A tyrosine, the second of an adjacent pair, sits on a helix near the C-terminus of a BadM/Rrf2 family transcriptional regulator from Natranaerobius. That protein, or possibly just one domain of it, is our target, and the binder is a 64-residue minibinder with two helices joined by a loop. All the structures and binding effects here are computed, and none is a laboratory measurement.

The target sequence is: MKVSTRSKWALACSLYYAVNYSKEVIPLKTVSKALGISEKYLEQLSIPLKKADILASTRGTQGGYKLKYHPEKITVYQVLSSIEPIHFGEDASDQAGEKELLSVTSEFWDELSQDLIKQLNQITLDDLRNKYYQKSSQGLMYYI

The starting binder is: SEVAAIKAELKGIEDAMAATLATLADLRDSGTMTKPKGEALHQRVLALKKQKSATELRLDEARQ

Computed backbone of the complex, before any changes:
Amino acid sequence: MKVSTRSKWALACSLYYAVNYSKEVIPLKTVSKALGISEKYLEQLSIPLKKADILASTRGTQGGYKLKYHPEKITVYQVLSSIEPIHFGEDASDQAGEKELLSVTSEFWDELSQDLIKQLNQITLDDLRNKYYQKSSQGLMYYI
Amino acid sequence: SEVAAIKAELKGIEDAMAATLATLADLRDSGTMTKPKGEALHQRVLALKKQKSATELRLDEARQ
């Protein structure tokens, strides 16, 4: 399995909103400056993130986005799956071969994929936000 | 109101986090950091983060 650049930036964008949750609404221009990627690219990411209920847009003159729910309620799986399917292997719908053999290997890949999904669903944006705070304060301490 | 009180509490927590990080940076820059001081301030940042998360949840609940 390979995680796309688009999925990696979607997670980084979502984490930025999680770190700044108490500020409520944040325009994409601010996120663009912080992450060093174009506002146009962030606009493209915002569409699937809104569809998956990760981000909510606001009305009025202060246009922008916020997390739809508290970071503790948003999993890494929810963010990544908004961009692309999470699955090992390929669909085996058009196979011409040993049905029993290929069924066993297909079941193995399905089980491995379900285990990964379960693990990704146990990690929240709040967990990643906590790691961000740990790295920030540890970095200051270790440069003694 | 309840919402306003919780928002004020959240701001106090955020100010304490910023002050704690600033103290860490000052100790590093002045060369007066020790491992016990650094570890104590690091643990304070982690504790304030937990308080921040709990207070954010209370704010969300109060706005329902």
């Amino acid at each position: 399995m390979k995680v796309s650049t688009r999925s990696k930036w979607a997670l980084a964008c979502s984490l930025y909103y999680a770190v700044n949750y108490s500020k409520e609404v944040i325009p994409l221009k601010t996120v663009s400056k912080a992450l060093g990627i174009s506002e146009k690219y962030l606009e493209q990411l915002s569409i699937p993130l809104k569809k998956a209920d990760i981000l909510a847009s606001t009305r009025g003159t202060q246009g922008g986005y916020k997390l739809k729910y508290h970071p503790e309620k948003i999993t890494v799986y929810q963010v990544l799956s908004s961009i692309e399917p999470i699955h090992f292997g390929e669909d085996a719908s058009d196979q011409a071969g040993e049905k029993e053999l290929l069924s066993v290997t297909s079941e193995f890949w399905d089980e491995l994929s379900q285990d990964l999904i379960k693990q990704l669903n146990q990690i929240t944006l709040d967990d990643l936000r906590n790691k961000y705070y740990q790295k920030s304060s540890q970095g200051l301490m270790y440069y003694i | 109101s309840e919402v306003a009180a919780i928002k004020a509490e959240l701001k106090g927590i955020e100010d304490a986090m910023a002050a704690t990080l600033a103290t860490l940076a000052d100790l590093r820059d002045s060369g007066t950091m020790t491992k016990p001081k650094g570890e104590a301030l690091h643990q304070r940042v982690l504790a304030l983060k937990k308080q921040k998360s709990a207070t954010e949840l209370r704010l969300d609940e109060a706005r329902q």

The starting design is our first lead, although it has no reliably modelled position on the target. Substitutions always refer to the binder.

Round 1 makes p.Lys49Glu + p.Glu56Arg + p.Leu57Met, and the variant's predicted affinity is lower than that of the current lead. All three lie on the second helix, where two charges are reversed and a branched hydrophobic side chain becomes a flexible one. Neither design docks convincingly, so there are no contacts to explain the drop.

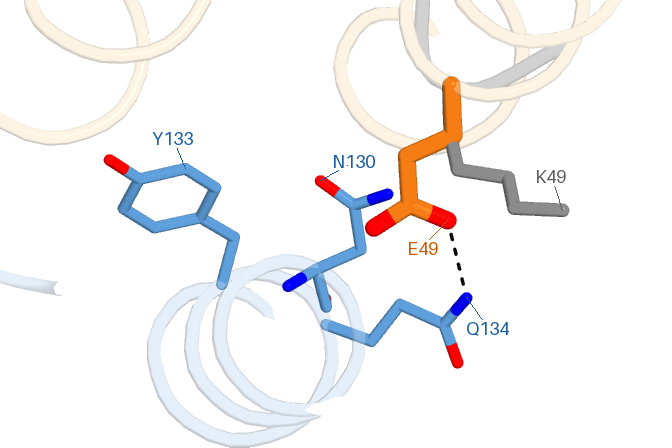
The p.Lys49Glu site near target Asn130, Tyr133 and Gln134, with the old binder laid onto the new pose, the old side chain gray, the new one orange and target residues blue. The close-ups each come from a single predicted structure, whose polar contacts are dashed; the discussion ignores those that don't recur across predictions.

With p.Arg28Asn + p.Lys52Ala + p.Arg63Lys in round 2, predicted binding weakens. The set removes a positive charge from each helix and swaps one basic residue for another near the binder's C-terminus. The placement stays uncertain, leaving no structural explanation, and we keep the starting design.

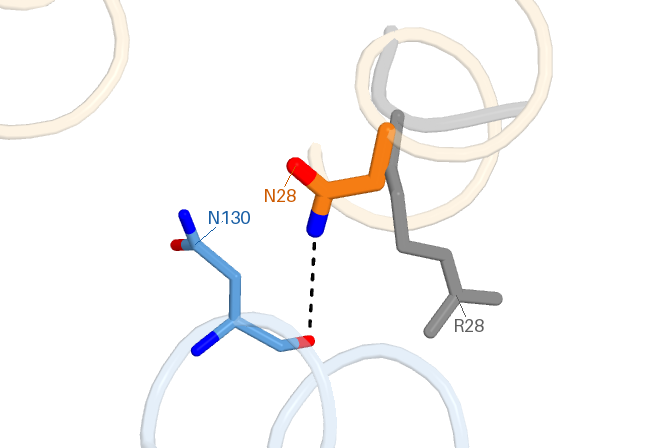
The p.Arg28Asn site and target Asn130, with the old binder laid onto the new pose.

In round 3, the computed effect of p.Leu46Phe + p.Lys49Tyr + p.Asp60Ser is reduced engagement of the target. The second helix gains two aromatic rings and loses a carboxylate. Rings can offer broad packing surfaces, but these bring no dependable binding mode, and the cause of the loss is unclear.

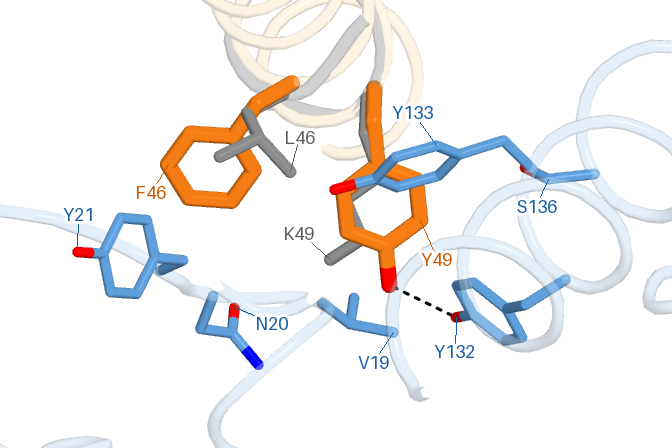
The p.Lys49Tyr + p.Leu46Phe sites, with the old binder laid onto the new pose, near target residues including Tyr21, Tyr132 and Tyr133.

Round 4 brings p.His42Gln + p.Val45Tyr, a form predicted to perform better than the current lead. For the first time there is a credible complex. On the binder's second helix, Gln42 hydrogen-bonds to target Ser137 and lies against Met141, while Tyr45, a turn along, rests on target Tyr133 and Ser137. A flexible amide suits a serine hydroxyl, and a tyrosine ring reaches much farther than valine, so the pair plausibly anchors the binder on this target helix. We cannot divide the credit, and both go forward in the new lead.

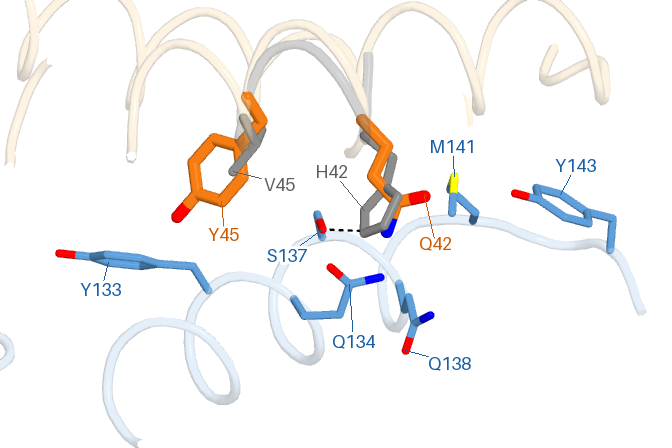
The p.His42Gln + p.Val45Tyr sites with target Tyr133, Gln134, Ser137 and Met141.

Round 5 tests p.Leu21Ala + p.Asp60Tyr, and modelled affinity appears to fall below that of the current lead. In the lead, Leu21 on the binder's first helix covers target Ser137 and Leu140, and Asp60 on the second touches and hydrogen-bonds to target Tyr21. Alanine gives up most of that hydrophobic surface, while tyrosine puts a bulky ring in place of a compact acceptor. Either could explain why the variant no longer has a well-defined position.

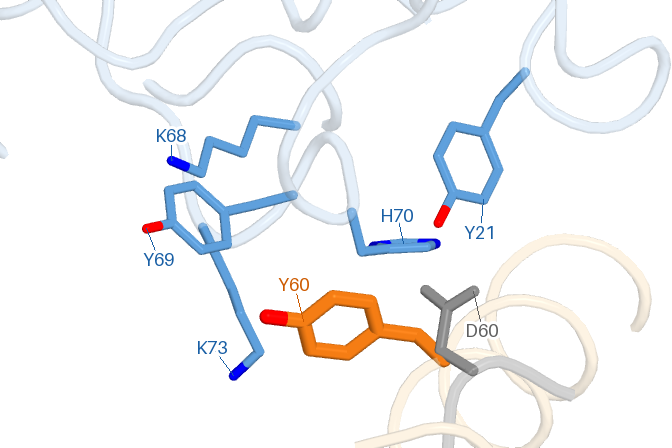
The p.Asp60Tyr site with target Tyr21, His70 and Lys73.

With p.Glu14Arg + p.Gln42Gly + p.Tyr45Met in round 6, computed binding weakens sharply. Glu14, on the binder's first helix, had a hydrogen bond to target Ser22, and arginine cannot act as an acceptor in the same way. Glycine removes the amide that met target Ser137, and methionine removes the ring against Tyr133. The docking becomes unreliable, probably because several supports go at once.

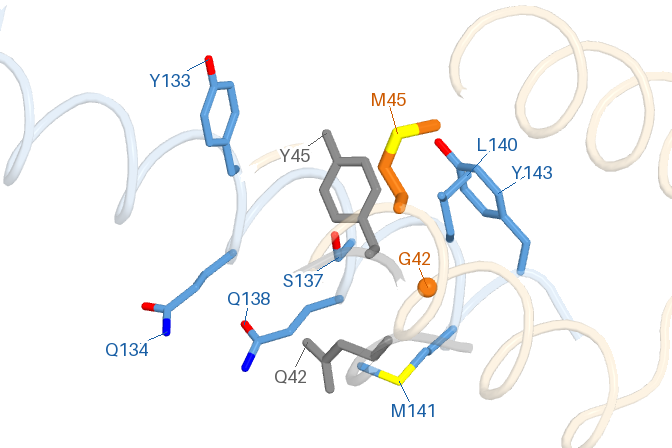
The p.Gln42Gly + p.Tyr45Met sites with target Tyr133, Ser137 and Met141.

For round 7, p.Leu21His + p.Leu24Thr, target engagement is predicted to be lower than in the current lead. These binder leucines sit a turn apart, and both lean on target Ser137 and Leu140. Histidine is more polar and threonine both shorter and more polar, and the variant cannot be placed with confidence. Together with round 5, this suggests that target Leu140 prefers sizeable nonpolar partners.

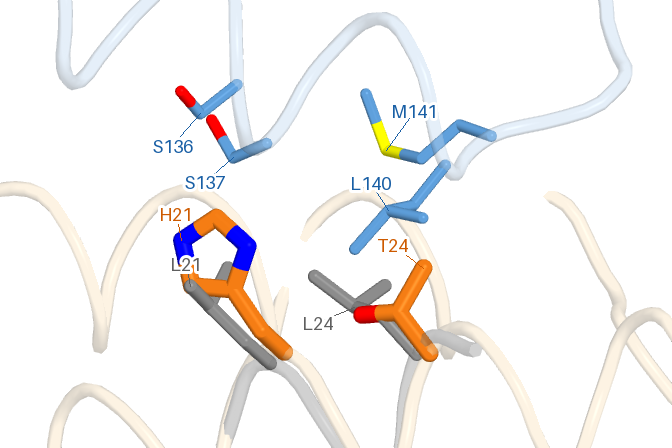
The p.Leu21His + p.Leu24Thr sites with target Ser137 and Leu140, the variant laid onto the earlier design's pose.

The round 8 form, p.Glu14Asn + p.Gly38Val + p.Tyr45Trp, is expected to perform far worse than the current lead. Asparagine shortens the side chain that reached target Ser22, valine adds bulk where binder Gly38 only grazed target Met141, and tryptophan enlarges the ring against Tyr133 and Ser137. No trustworthy complex remains. Crowding along the target helix is one possible cause and a lost hydrogen bond another.

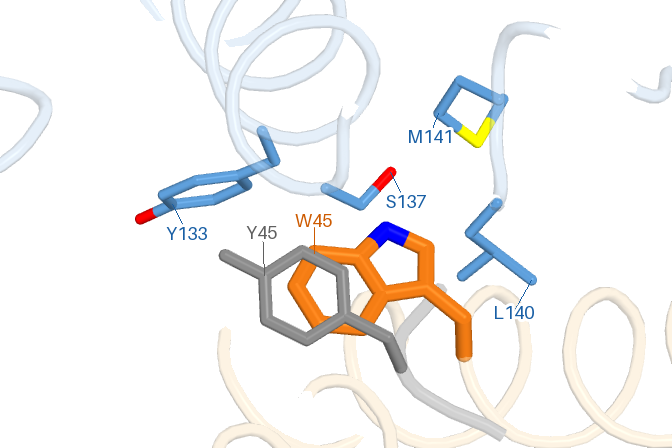
The p.Tyr45Trp site with target Tyr133, Ser137, Leu140 and Met141.

Round 9 introduces p.Ala25Arg + p.Lys49Met, and predicted affinity comes out higher than that of the current lead. Binder Ala25 hardly reached target Leu140, whereas arginine packs against it, as its long aliphatic stem allows. Met49 gives up the lysine's hydrogen bond to target Asn130 but still lies on Asn130 and Tyr133, and binder Ser53 picks up a hydrogen bond to target Asp126. The gain may come from better coverage of Leu140, from that new bond, or from shedding a positive charge near target Arg129. Both substitutions are carried forward.

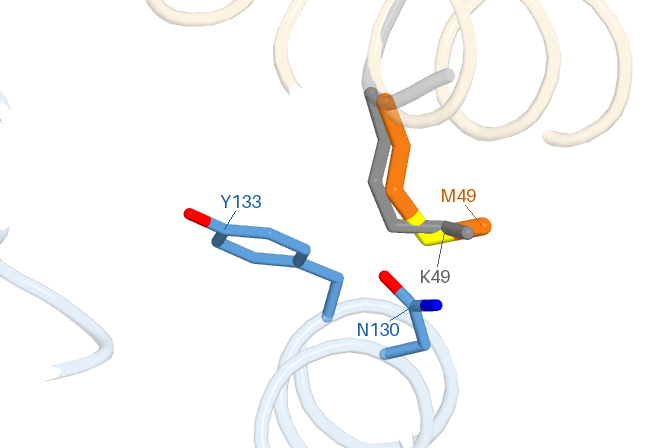
The p.Lys49Met site with target Asn130 and Tyr133.

With p.Glu14Asp + p.Met17Tyr in round 10, modelled binding becomes much weaker. Asp14 keeps the charge but loses the hydrogen bond to target Ser22, presumably for want of reach. Binder Met17 lay against target Tyr133, and the stiffer Tyr17 finds no lasting contact. Binder Met49 also leaves target Asn130. Binder Lys52 moves away from the like charge of target Arg129, but any relief is evidently too small to compensate.

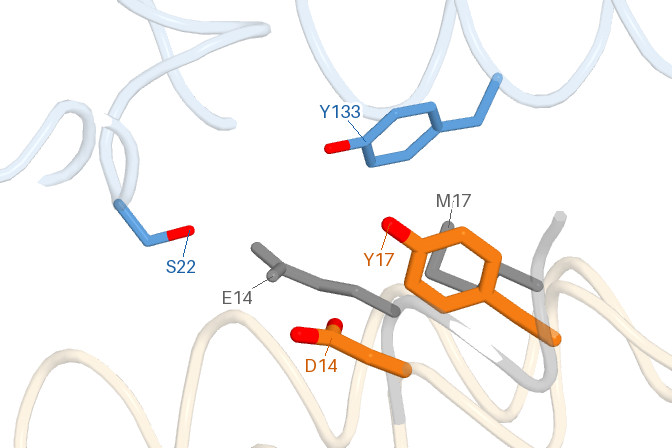
The p.Met17Tyr + p.Glu14Asp sites with target Ser22 and Tyr133.

In round 11, the calculated effect of p.Glu14His + p.Lys52Ser + p.Ser53Tyr is a large fall in engagement. His14 preserves the hydrogen bond to target Ser22. Ser52 escapes the repulsion from target Arg129 but forfeits the lysine's hydrogen bond to Tyr133. Tyr53 trades the serine's bond to target Asp126 for bonds to Arg129 and Asn130, and packs against Asp126 and Arg129. Although binder Leu46 now reaches target Tyr133, binder Met17 loses that ring and Leu24 loses Ser137. The bulky tyrosine may be making local contacts at the expense of the first helix's fit.

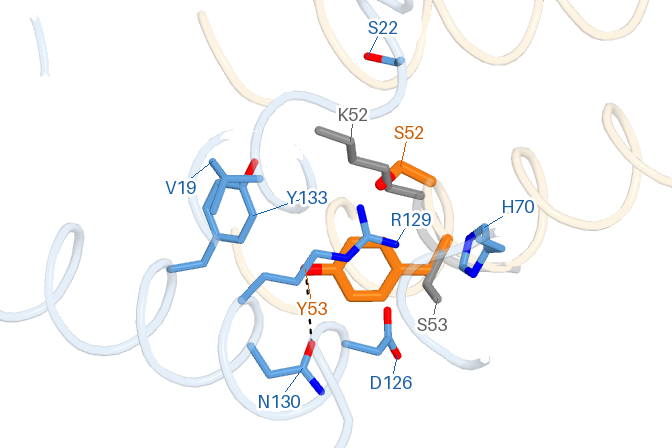
The p.Ser53Tyr + p.Lys52Ser sites with target Asp126, Arg129, Asn130 and Tyr133.

The round 12 form, p.Thr34Ile + p.Leu46Ile + p.Glu56Asp, is predicted to do far worse than the current lead. Ile34, in the binder's loop, merely brushes target Tyr143, where threonine had no regular partner. Ile46 largely loses the leucine's packing on target Gln134. Asp56 keeps the salt bridge to target Arg129 and the packing on Tyr21 and His70, but drops the hydrogen bond to His70. Binder Met49 gains target Gln134, and Lys52 gains Tyr133 packing and a bond to the Val19 backbone, yet these do not make up the difference. Shape and reach seem to matter even in conservative swaps.

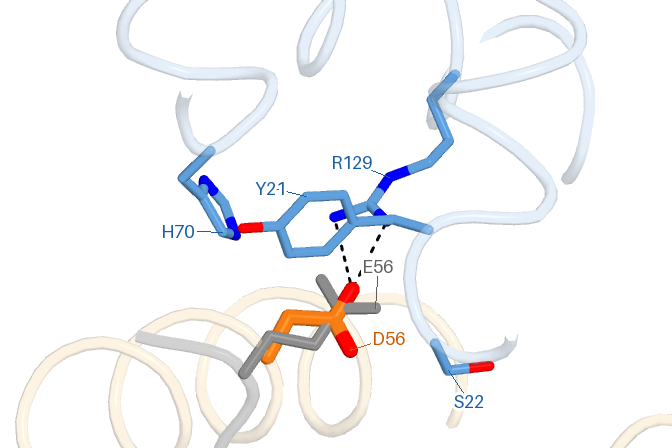
The p.Glu56Asp site with target Tyr21, His70 and Arg129.

Round 13 makes p.Val3Ile + p.Arg28Lys + p.Met49Gly, and the variant's predicted affinity is far higher than that of the current lead. Position 3 stays out of the interface. Lys28 keeps the arginine's packing on target Leu140 and adds Tyr143. Gly49 nearly abandons target Asn130 and Tyr133, yet its neighbors on the helix gain: Gln42 bonds to the backbone of target Gln134, Leu46 meets Tyr133, and the Ser53 backbone bonds to His70. Binder Leu57 does lose target Glu72. Glycine usually costs helix stability, but here the missing side chain may let the helix settle closer. No variant isolates that effect, and all three substitutions enter the new lead.

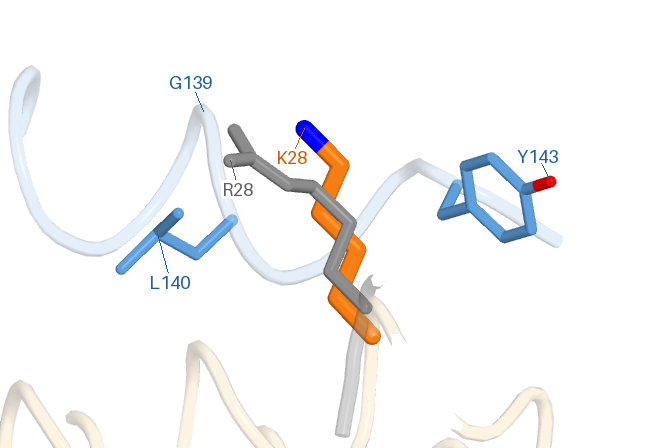
The p.Arg28Lys site with target Gly139, Leu140 and Tyr143.

With p.Leu10Gln + p.Glu39Val + p.Tyr45Phe in round 14, predicted binding weakens greatly. Gln10 loses the leucine's faint touch on target Ser22, Val39 skims Met141 much as glutamate did, and Phe45 still packs on Tyr133 and Ser137. The clearer changes are elsewhere. Hydrogen bonds vanish between binder Glu14 and target Ser22, Lys52 and Tyr133, and Ser53 and His70, while binder Arg63 presses against the like-charged target Lys23. The binder seems to shift, though the local contacts do not say why, so we cannot simply blame the missing hydroxyl.

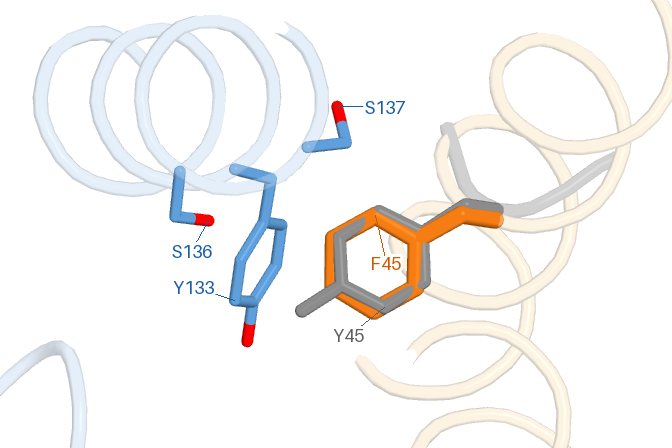
The p.Tyr45Phe site with target Tyr133, Ser136 and Ser137.

For round 15, p.Met17Ile + p.Leu46Met + p.Asp60Glu, computed engagement is much reduced relative to the current lead. Ile17 loses target Tyr133, as tyrosine did at this position, which suggests that methionine's long, flexible chain is what fits. Met46 retains the leucine's contacts with target Tyr133 and Gln134. The longer Glu60 leaves target Tyr21 for a salt bridge with Lys73. Binder Leu21 and Leu24 also come off target Ser137, and Lys52 loses its bond to Tyr133, so the new ion pair appears to be a poor exchange.

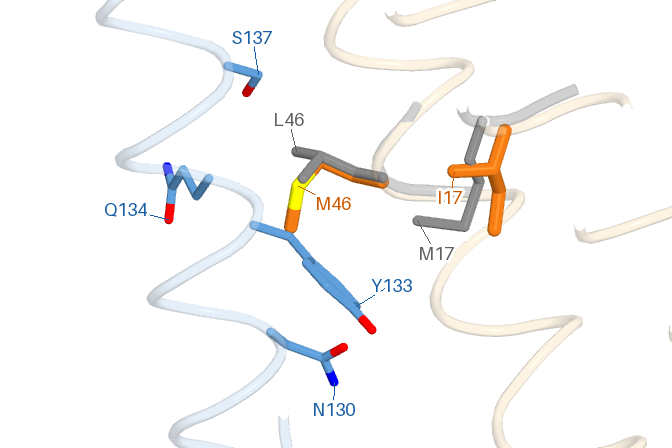
The p.Leu46Met + p.Met17Ile sites with target Asn130, Tyr133, Gln134 and Ser137.

The round 16 form, p.Glu56Val + p.Asp60Glu, is modelled as performing far worse than the current lead. Binder Glu56 packed on target Tyr21 and His70, hydrogen-bonded to His70 and paired with Arg129, and valine can supply neither polar interaction. Position 60 again loses the aspartate that bonded to target Tyr21. The binder has no convincing placement, consistent with these acids holding down this end of the interface.

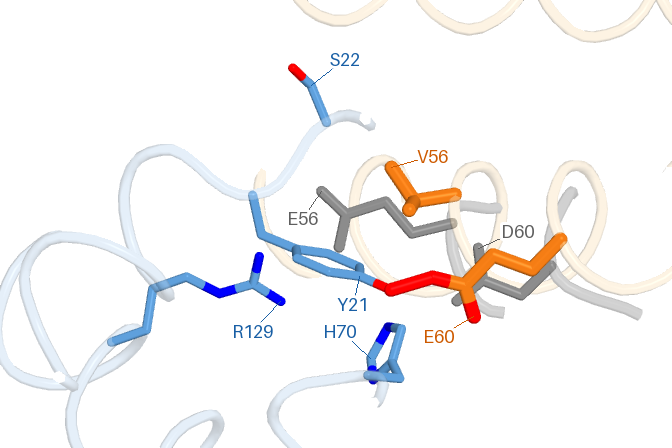
The p.Glu56Val + p.Asp60Glu sites with target Tyr21, Ser22, His70 and Arg129.

Round 17 tries p.Met17Tyr + p.Lys52His + p.Arg63Gln, and predicted affinity is far below that of the current lead. The set replaces the methionine that packed on target Tyr133 and the lysine that hydrogen-bonded to it, and removes the charge behind binder Arg63's salt bridge with target Glu24. The complex becomes too uncertain to read. As in round 11, taking the lysine away from target Arg129 does not rescue a variant that disturbs other contacts.

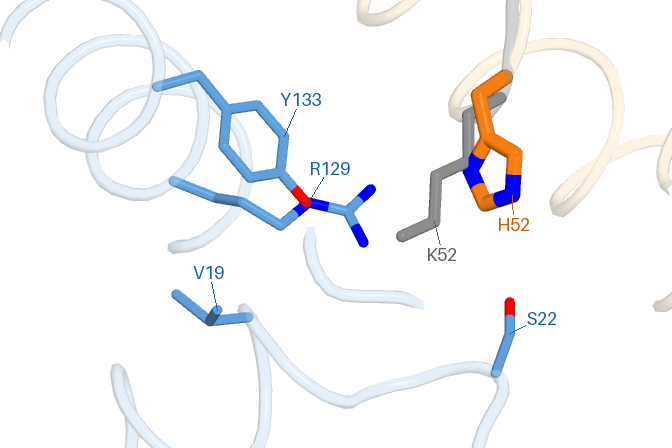
The p.Lys52His site with target Val19, Ser22, Arg129 and Tyr133.

The best design overall is the round 13 lead, which differs from the start by p.Val3Ile + p.Ala25Arg + p.Arg28Lys + p.His42Gln + p.Val45Tyr + p.Lys49Gly. It has a confidently modelled interface and is predicted to bind far better than the starting design.

Its sequence is: SEIAAIKAELKGIEDAMAATLATLRDLKDSGTMTKPKGEALQQRYLALGKQKSATELRLDEARQ

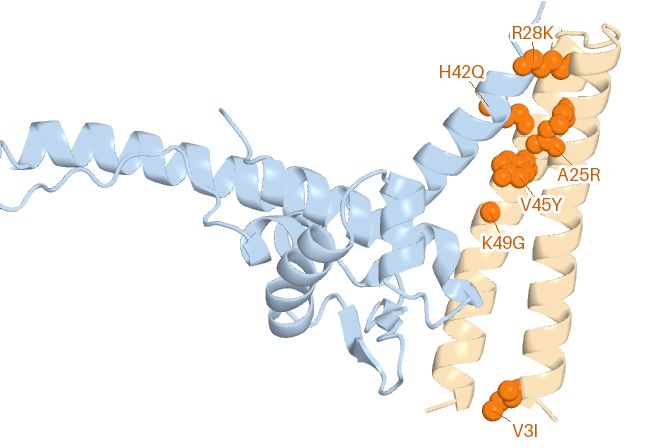
The final complex, with the target pale blue, the binder pale orange and the side chains that differ from the start as orange spheres.

Since every round changes several residues, the preferences at single positions remain inferences. The predictions favor a binder that surrounds target Tyr133, with a flexible methionine at binder position 17, tyrosine at 45, leucine at 46 and a hydrogen-bonding lysine at 52, and with minimal bulk at 49. Along the same target helix, they favor an amide at binder position 42 for Ser137 and the Gln134 backbone, leucines at 21 and 24 over Ser137 and Leu140, and long side chains at 25 and 28 toward Leu140, with Lys28 also reaching Tyr143. Binder Met33 and Gln42 cover target Met141.

On the polar side, the predictions favor side chains of matched length: binder Glu14 for target Ser22, a small Ser53 for Asp126 and His70, Glu56 for His70 and Arg129, Asp60 for Tyr21, and Arg63 for Glu24. They argue against shrinking or making polar the leucines at 21 and 24, putting rings at 17 or 53, altering the length of the acids, and accepting an attractive new contact at the cost of the packing around target Tyr133 and Ser137.